Side-chain replacements in a minibinder against a tyrosinase copper-binding domain-containing protein

The target is a tyrosinase copper-binding domain-containing protein from Paenibacillaceae.

Target sequence: MNLDPPPGYGLEFLRYHRDFTARALAWYYRNGYDPRLVEAWASVPEPIRQAPCYNHAAEARILFQPETFASADELGRFIESSNIHSCIHQESAKLFGDPAINDFDTAPRNTVFYNIHGMVDRWWRNWEGLGRFRVGRRRQT

Starting binder sequence: MGEELVEEAIEALRERYIETPPTASGKQELKKVLKAFRKALKKAGLSPEEIERLSKLFVKLFWALIIAIRKLQSKQGLTDEDFDKLFLGR

Here is the predicted structure of the unmutated complex.
Amino acid sequence: MNLDPPPGYGLEFLRYHRDFTARALAWYYRNGYDPRLVEAWASVPEPIRQAPCYNHAAEARILFQPETFASADELGRFIESSNIHSCIHQESAKLFGDPAINDFDTAPRNTVFYNIHGMVDRWWRNWEGLGRFRVGRRRQT
Amino acid sequence: MGEELVEEAIEALRERYIETPPTASGKQELKKVLKAFRKALKKAGLSPEEIERLSKLFVKLFWALIIAIRKLQSKQGLTDEDFDKLFLGR
């Protein structure tokens, strides 16, 4: 049985998390909490990358071959279908000792959620940047 | 036959998810809730063939549900009270 997300899920996944994290972080900063705890990861922490579930091929495609995704929907679906997203949540919960990080309802309660999804949003922003350069004229923005 | 069992299960998930943001791995969550749904169908006496057919329908409706809830929450916005609950464990 195929459990992978259908067409349309990927774009909604990316949009939802960009909007959600932006609003949550605005609240977080407005309340004076430590911004270092919610800073987007530049890369997945090595202990997580060493886990058996970690899909290194998916990581490589996202980081170094983003042009191979025909749409934002394809990118967002791939992040889920490749299991890299589930592995990152699962192994973060273990590494940081908080099962909430790997729970569909409660993950955003832990600041690590914002480390993860800030990084995912950067993956999407990097993909979006390819479209801008394909127009061929940067200074006309 | 049996489609009402899927609809009831999906509505129960809707009631749960509409009040909390569905934000971790959807595929991992699907595996969890599908396992529970299949167990309930076995307890109700459905055949393996019926369980497989209804499981496929459940999977389709699960993904549609998550997309719909995320769209709804994005339109409604979130308040300071929502984030107080989220971050402060209220």

Nothing here is measured: all structures and all effects on binding are computed predictions.

Step 1. Against the starting design, the Y17R variant ties on predicted affinity. Y17, in binder helix 1, rests on target F104, whereas arginine finds no lasting partner. That ring contact appears dispensable, and the starting design remains the current lead.

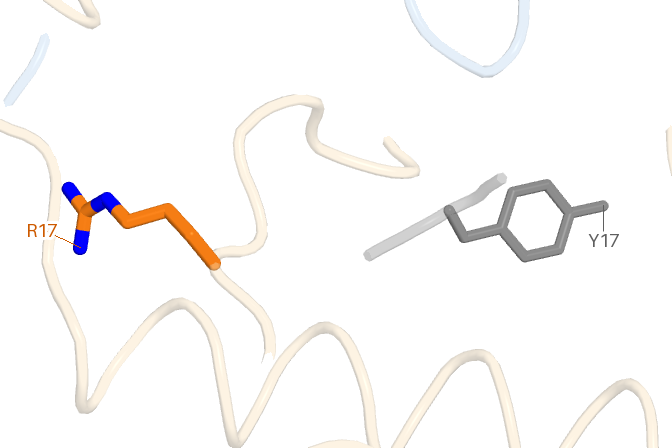
Y17R, with the old binder laid onto the new pose, the old side chain gray and the new one orange; target residues, blue in close-ups, are too distant to appear here. These views use one predicted model apiece and draw its polar contacts as dashes; a bond that most other predictions lack is treated as absent in the text.

Step 2. A24G makes predicted binding stronger. Alanine, in the loop between binder helices 1 and 2, sits against target H89 and F104; glycine instead forms a main-chain hydrogen bond with the backbone of F104. Nearby, binder P22 gains contact with target Y16, and binder T23 with target F20. Removing the methyl group probably lets the loop settle closer. A24G is carried forward.

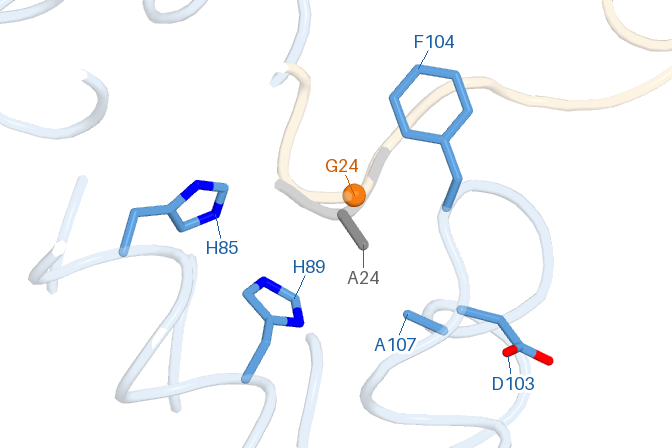
A24G with target H85, H89, D103, F104 and A107.

Step 3. Once I67V is made, the modelled interaction is about as strong as in the current lead. Both side chains reach target Y9 from helix 3, so the extra carbon of isoleucine seems to add little. I67 stays.

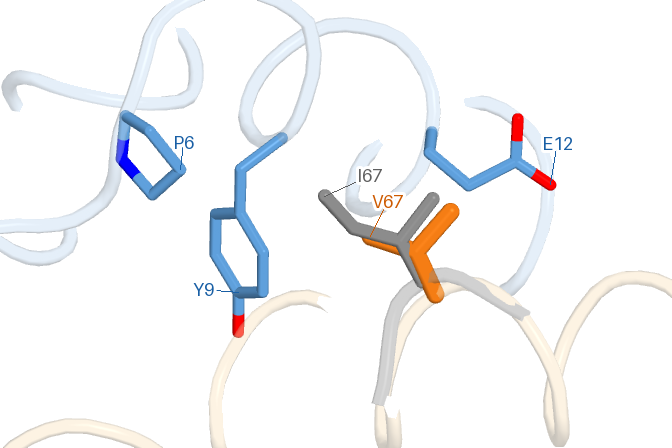
I67V with target P6, Y9 and E12.

Step 4. Against the current lead, the F87M variant ties on computed affinity. In helix 4, methionine retains the ring's contacts with target W27, P108 and Y114 but not those with A24 and R109. A flexible hydrophobic chain apparently covers enough of this patch. The replacement is not kept.

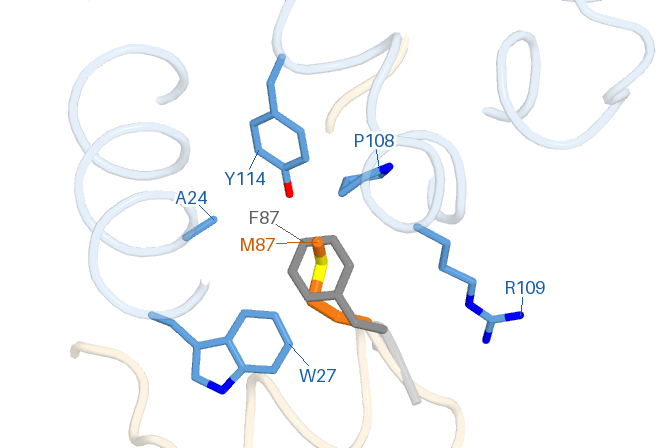
F87M with target A24, W27, P108, R109 and Y114.

Step 5. L30V leaves predicted binding essentially no different. Leucine in helix 2 lies against target L3, which the shorter valine only grazes. Binder V59 gains contact with the same residue and may compensate. L30 stays.

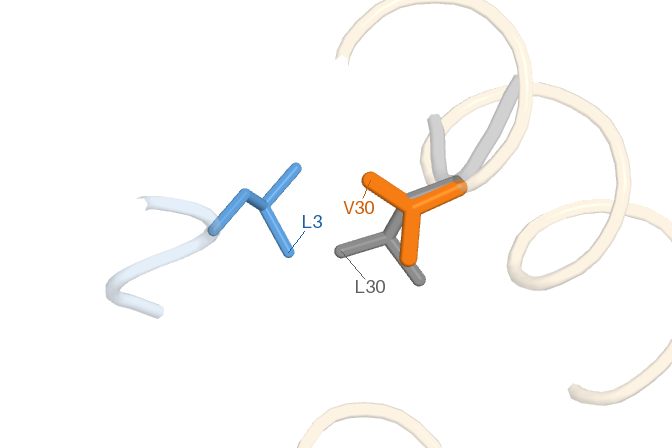
L30V beside target L3.

Step 6. Once T20I/T23S is made, the predicted interaction is undermined. In the binder loop, I20 still touches target D105 but lacks the hydroxyl that hydrogen-bonds to it. S23 retains the backbone hydrogen bonds with target H17 and F104, but loses threonine's packing against Y16 and F20 and its side-chain bond to the F104 backbone. Either replacement could be responsible, and neither is kept.

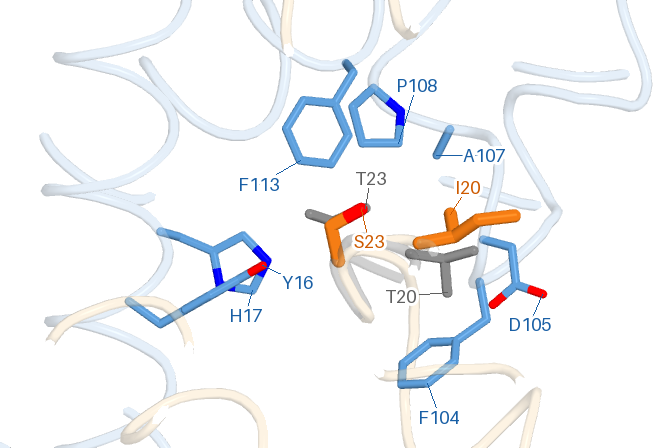
T20I/T23S with target Y16, H17, F104, D105, P108 and F113.

Step 7. Against the current lead, the G24R/G77Q variant loses heavily on predicted affinity. R24 presses against target H89, N102, D103 and F104 and bonds to the N102 backbone, but glycine's main-chain bond to F104 is gone. In the loop after binder helix 3, G77 skims target R23, while glutamine has no stable contact. Bulk at position 24 plausibly keeps its loop from seating, consistent with step 2, although G77Q may contribute. The pair is dropped.

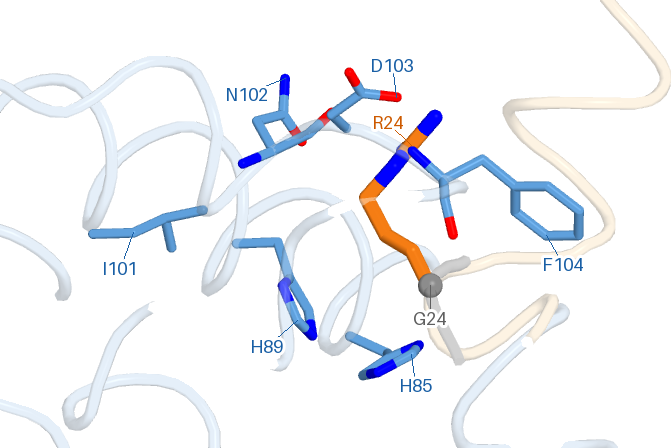
G24R with target H85, H89, I101, N102, D103 and F104.

Step 8. L30F makes predicted binding far weaker. Leucine contacts target L3, but the phenylalanine variant cannot be placed reliably on the target, so no new contacts explain the loss. Since valine is tolerated, the ring may simply be too large. The current lead stands.

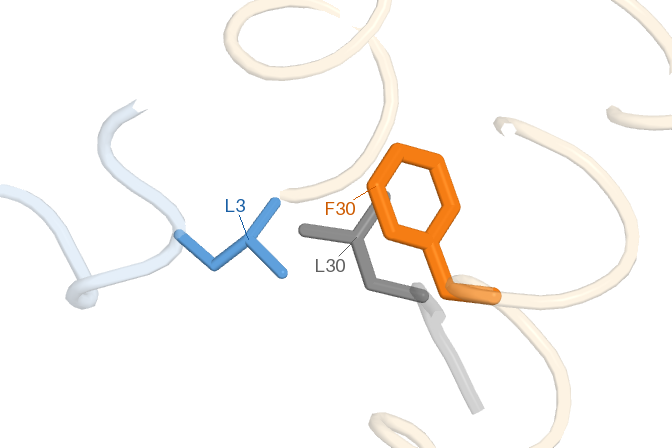
L30F beside target L3.

Step 9. Once K27I/L88F is made, the computed strength of the interaction is preserved. K27, in helix 2, forms a salt bridge with target D4 and hydrogen bonds with N83 and the S81 backbone; isoleucine merely brushes these residues. In helix 4, F88 keeps leucine's contact with target W27 and adds Y33. Either the lysine's exposed bonds matter little or the ring offsets their loss. Neither replacement is retained.

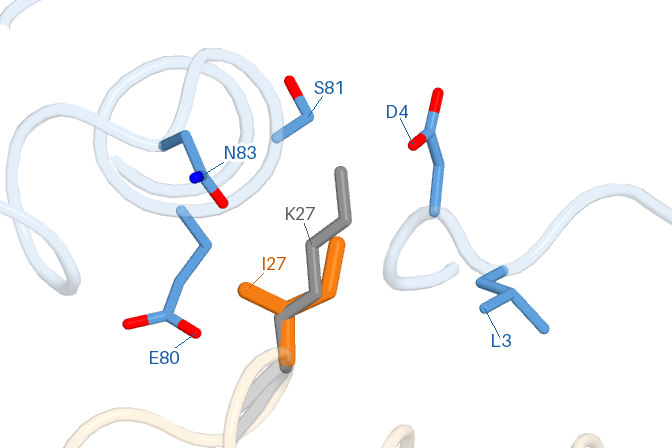
K27I with target L3, D4, E80, S81 and N83.

Step 10. Against the current lead, the P21F/G26N variant loses on modelled affinity. Loop residue 21 contacts target F20 in either form. At the start of helix 2, N26 exchanges glycine's backbone hydrogen bond to target E80 for a bond to Y9 and packing against F104. Lost proline rigidity or crowding at position 26 could each explain the result. The pair is discarded.

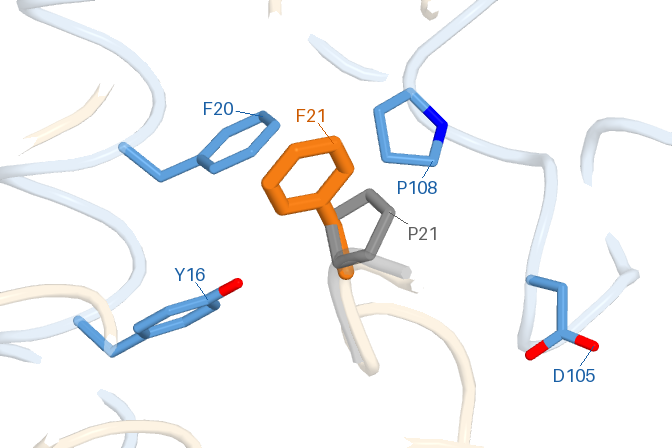
P21F with target Y16, F20, D105 and P108.

Step 11. G26H makes computed binding much weaker. Histidine keeps the backbone bond to target E80, hydrogen-bonds to Y9 and lies against Y9 and F104. Elsewhere, binder P22 leaves target Y16, and binder W63 loses its bond to the target D4 backbone. The contacts alone do not explain so large a loss; the site probably cannot hold a side chain without strain. G26 stays.

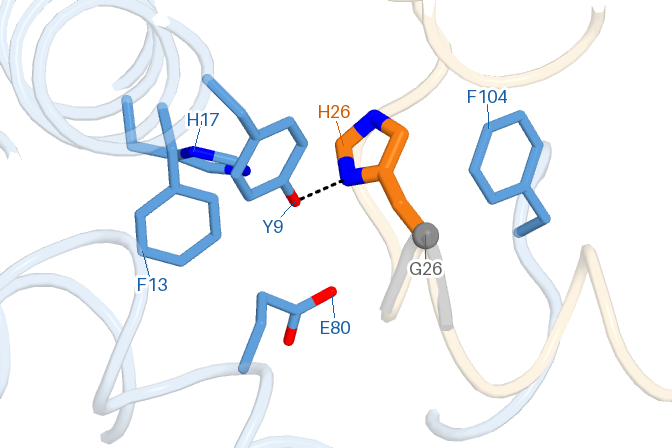
G26H with target Y9, F13, H17, E80 and F104.

Step 12. Once R70F is made, the interaction is expected to match that of the current lead. Arginine in helix 3 hydrogen-bonds to target Y9 and leans on Y16, while phenylalanine nestles among target Y9, E12, F13, Y16 and H17. Broader packing in this aromatic patch may balance the lost bond. R70 is retained.

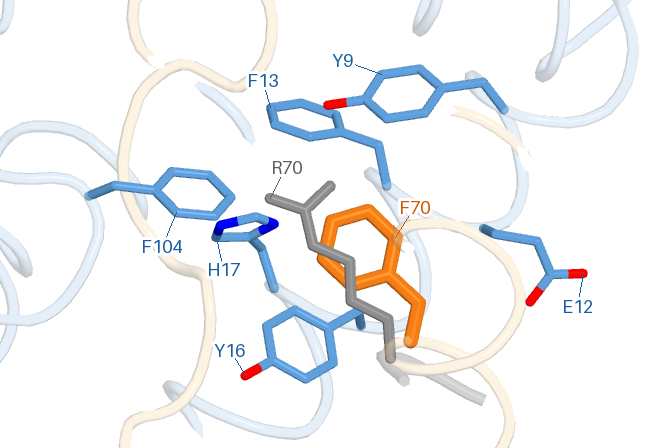
R70F with target Y9, E12, F13, Y16, H17 and F104.

Step 13. Against the current lead, the S74R variant wins on predicted affinity. Serine, late in helix 3, scarcely reaches the target. Arginine forms a salt bridge with target E12 and lies along R15, Y16 and D19. Its reach and charge pairing apparently outweigh the nearby positive charge of target R15. S74R joins A24G in the current lead.

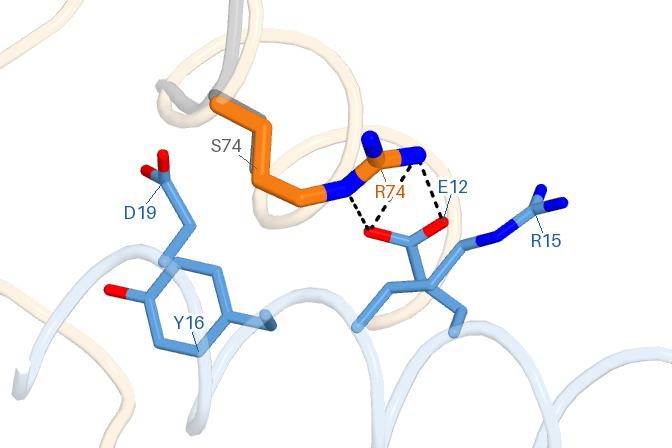
S74R with target E12, R15, Y16 and D19.

Step 14. D80A makes no appreciable difference to modelled binding. Aspartate in helix 4 rests on target W27 and forms a salt bridge with R30, whereas alanine only grazes W27. The bridge may be worth little because water competes for both charges. D80 stays.

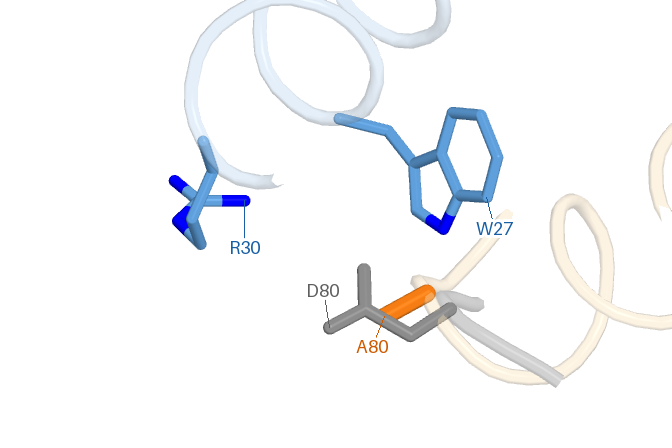
D80A with target W27 and R30.

Step 15. Once P21I/F83L is made, the predicted interaction holds at about the current lead's strength. I21 contacts target F20 as proline does. In helix 4, L83 keeps target A24 and W27 but no longer reaches F20 and R23. Binder P22 and T23 shed the same contacts as in steps 7 and 10, suggesting that those losses alone do not explain the earlier outcomes. The pair is not adopted.

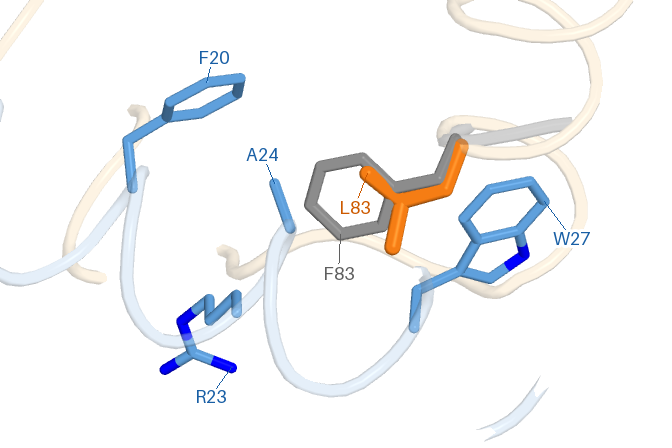
F83L with target F20, R23, A24 and W27.

Step 16. Against the current lead, the E29L variant ties on expected affinity. Both residues lie against target F104 from helix 2, suggesting that this contact depends on side-chain carbons more than on charge. E29 stays.

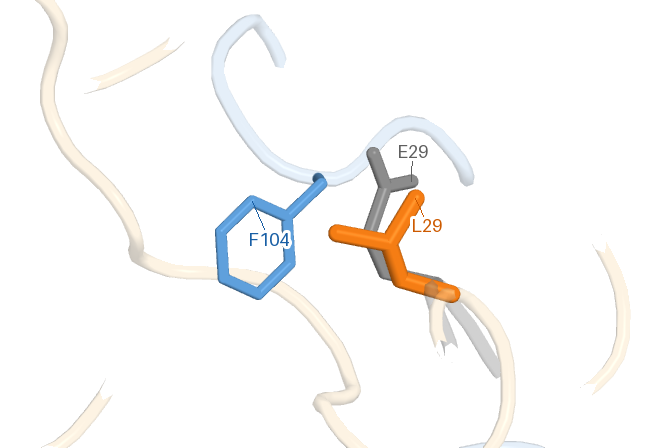
E29L beside target F104.

Step 17. P21S/I66T makes predicted binding far weaker. Binder P21 sits against target F20, and I66, in helix 3, against target F104; serine and threonine make only glancing contact. Small polar groups probably cover these aromatic rings poorly, although the share of each replacement is unresolved. Both are dropped.

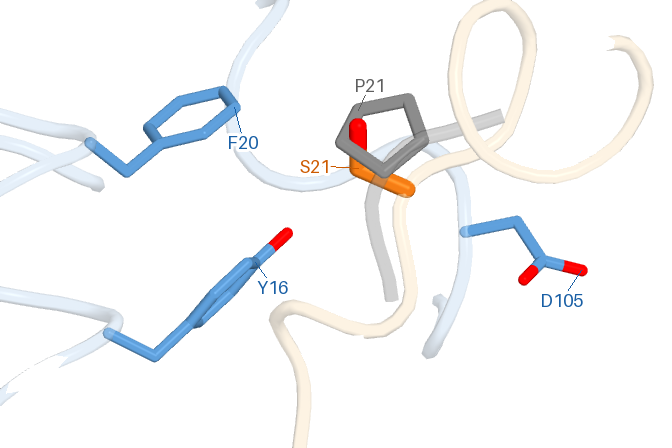
P21S with target Y16, F20 and D105.

Step 18. Once L78F/L86I is made, the modelled interaction is strengthened. F78, in the loop before helix 4, contacts target F20 as leucine does. In helix 4, I86 retains packing against target P108 and R109, loses a backbone hydrogen bond to R109 and gains F20. Binder F87 also reaches target Y28. Fuller hydrophobic packing around target F20 is a plausible cause, but neither replacement is tested alone. Both are carried forward.

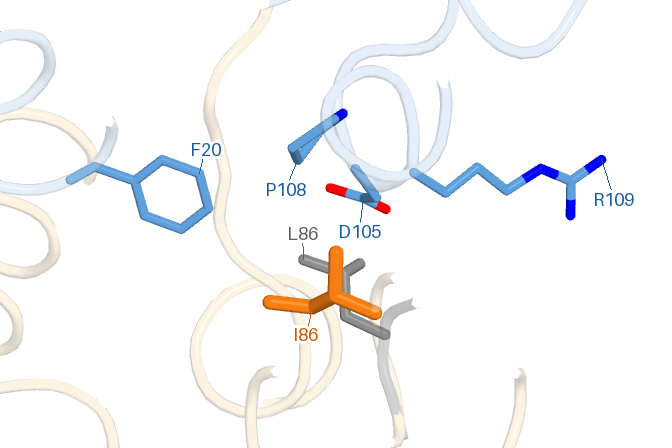
L86I with target F20, D105, P108 and R109.

The best design overall carries A24G/S74R/L78F/L86I. It is predicted to bind far better than the starting design, and its interface is modelled with confidence.

Final binder sequence: MGEELVEEAIEALRERYIETPPTGSGKQELKKVLKAFRKALKKAGLSPEEIERLSKLFVKLFWALIIAIRKLQRKQGFTDEDFDKIFLGR

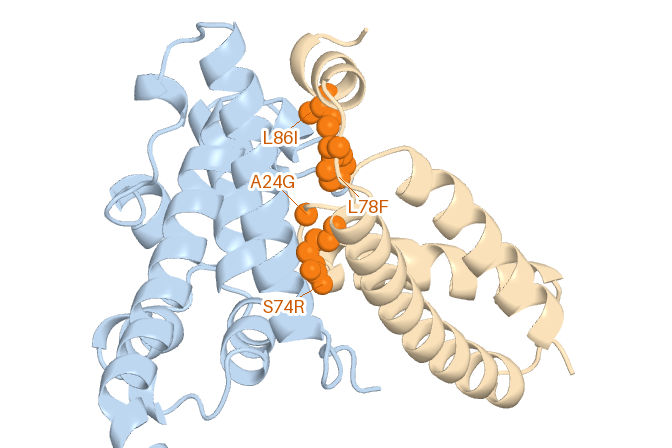
The whole final complex, with the target pale blue, the binder pale orange and side chains that differ from the start as orange spheres.

The predictions favor a binder whose segment from position 20 to 26 fits closely around target F104. Glycine is preferred at binder positions 24 and 26, where the backbone bonds to target F104 and E80, respectively. Binder T20 and T23, tested only together, are best left to supply hydroxyl bonds and packing. Nonpolar residues at binder positions 21 and 66 cover target F20 and F104, and making both small and polar is costly.

Beyond this segment, the predictions favor a long, positively charged side chain at binder position 74 to reach target E12, and the combination of F78 and I86 against target F20. Binder positions 67, 83 and 87 accept the alternative hydrophobic residues tried. Predicted affinity also changes little with the replacements at 17, 29, 70 and 80, or at 27 and 88 together, even when a salt bridge is lost.

The main thing to avoid is added bulk at binder positions 24, 26 and 30. Where the fit already appears tight, the predictions favor side chains small enough to let the binder seat, even if a larger one would touch more of the target.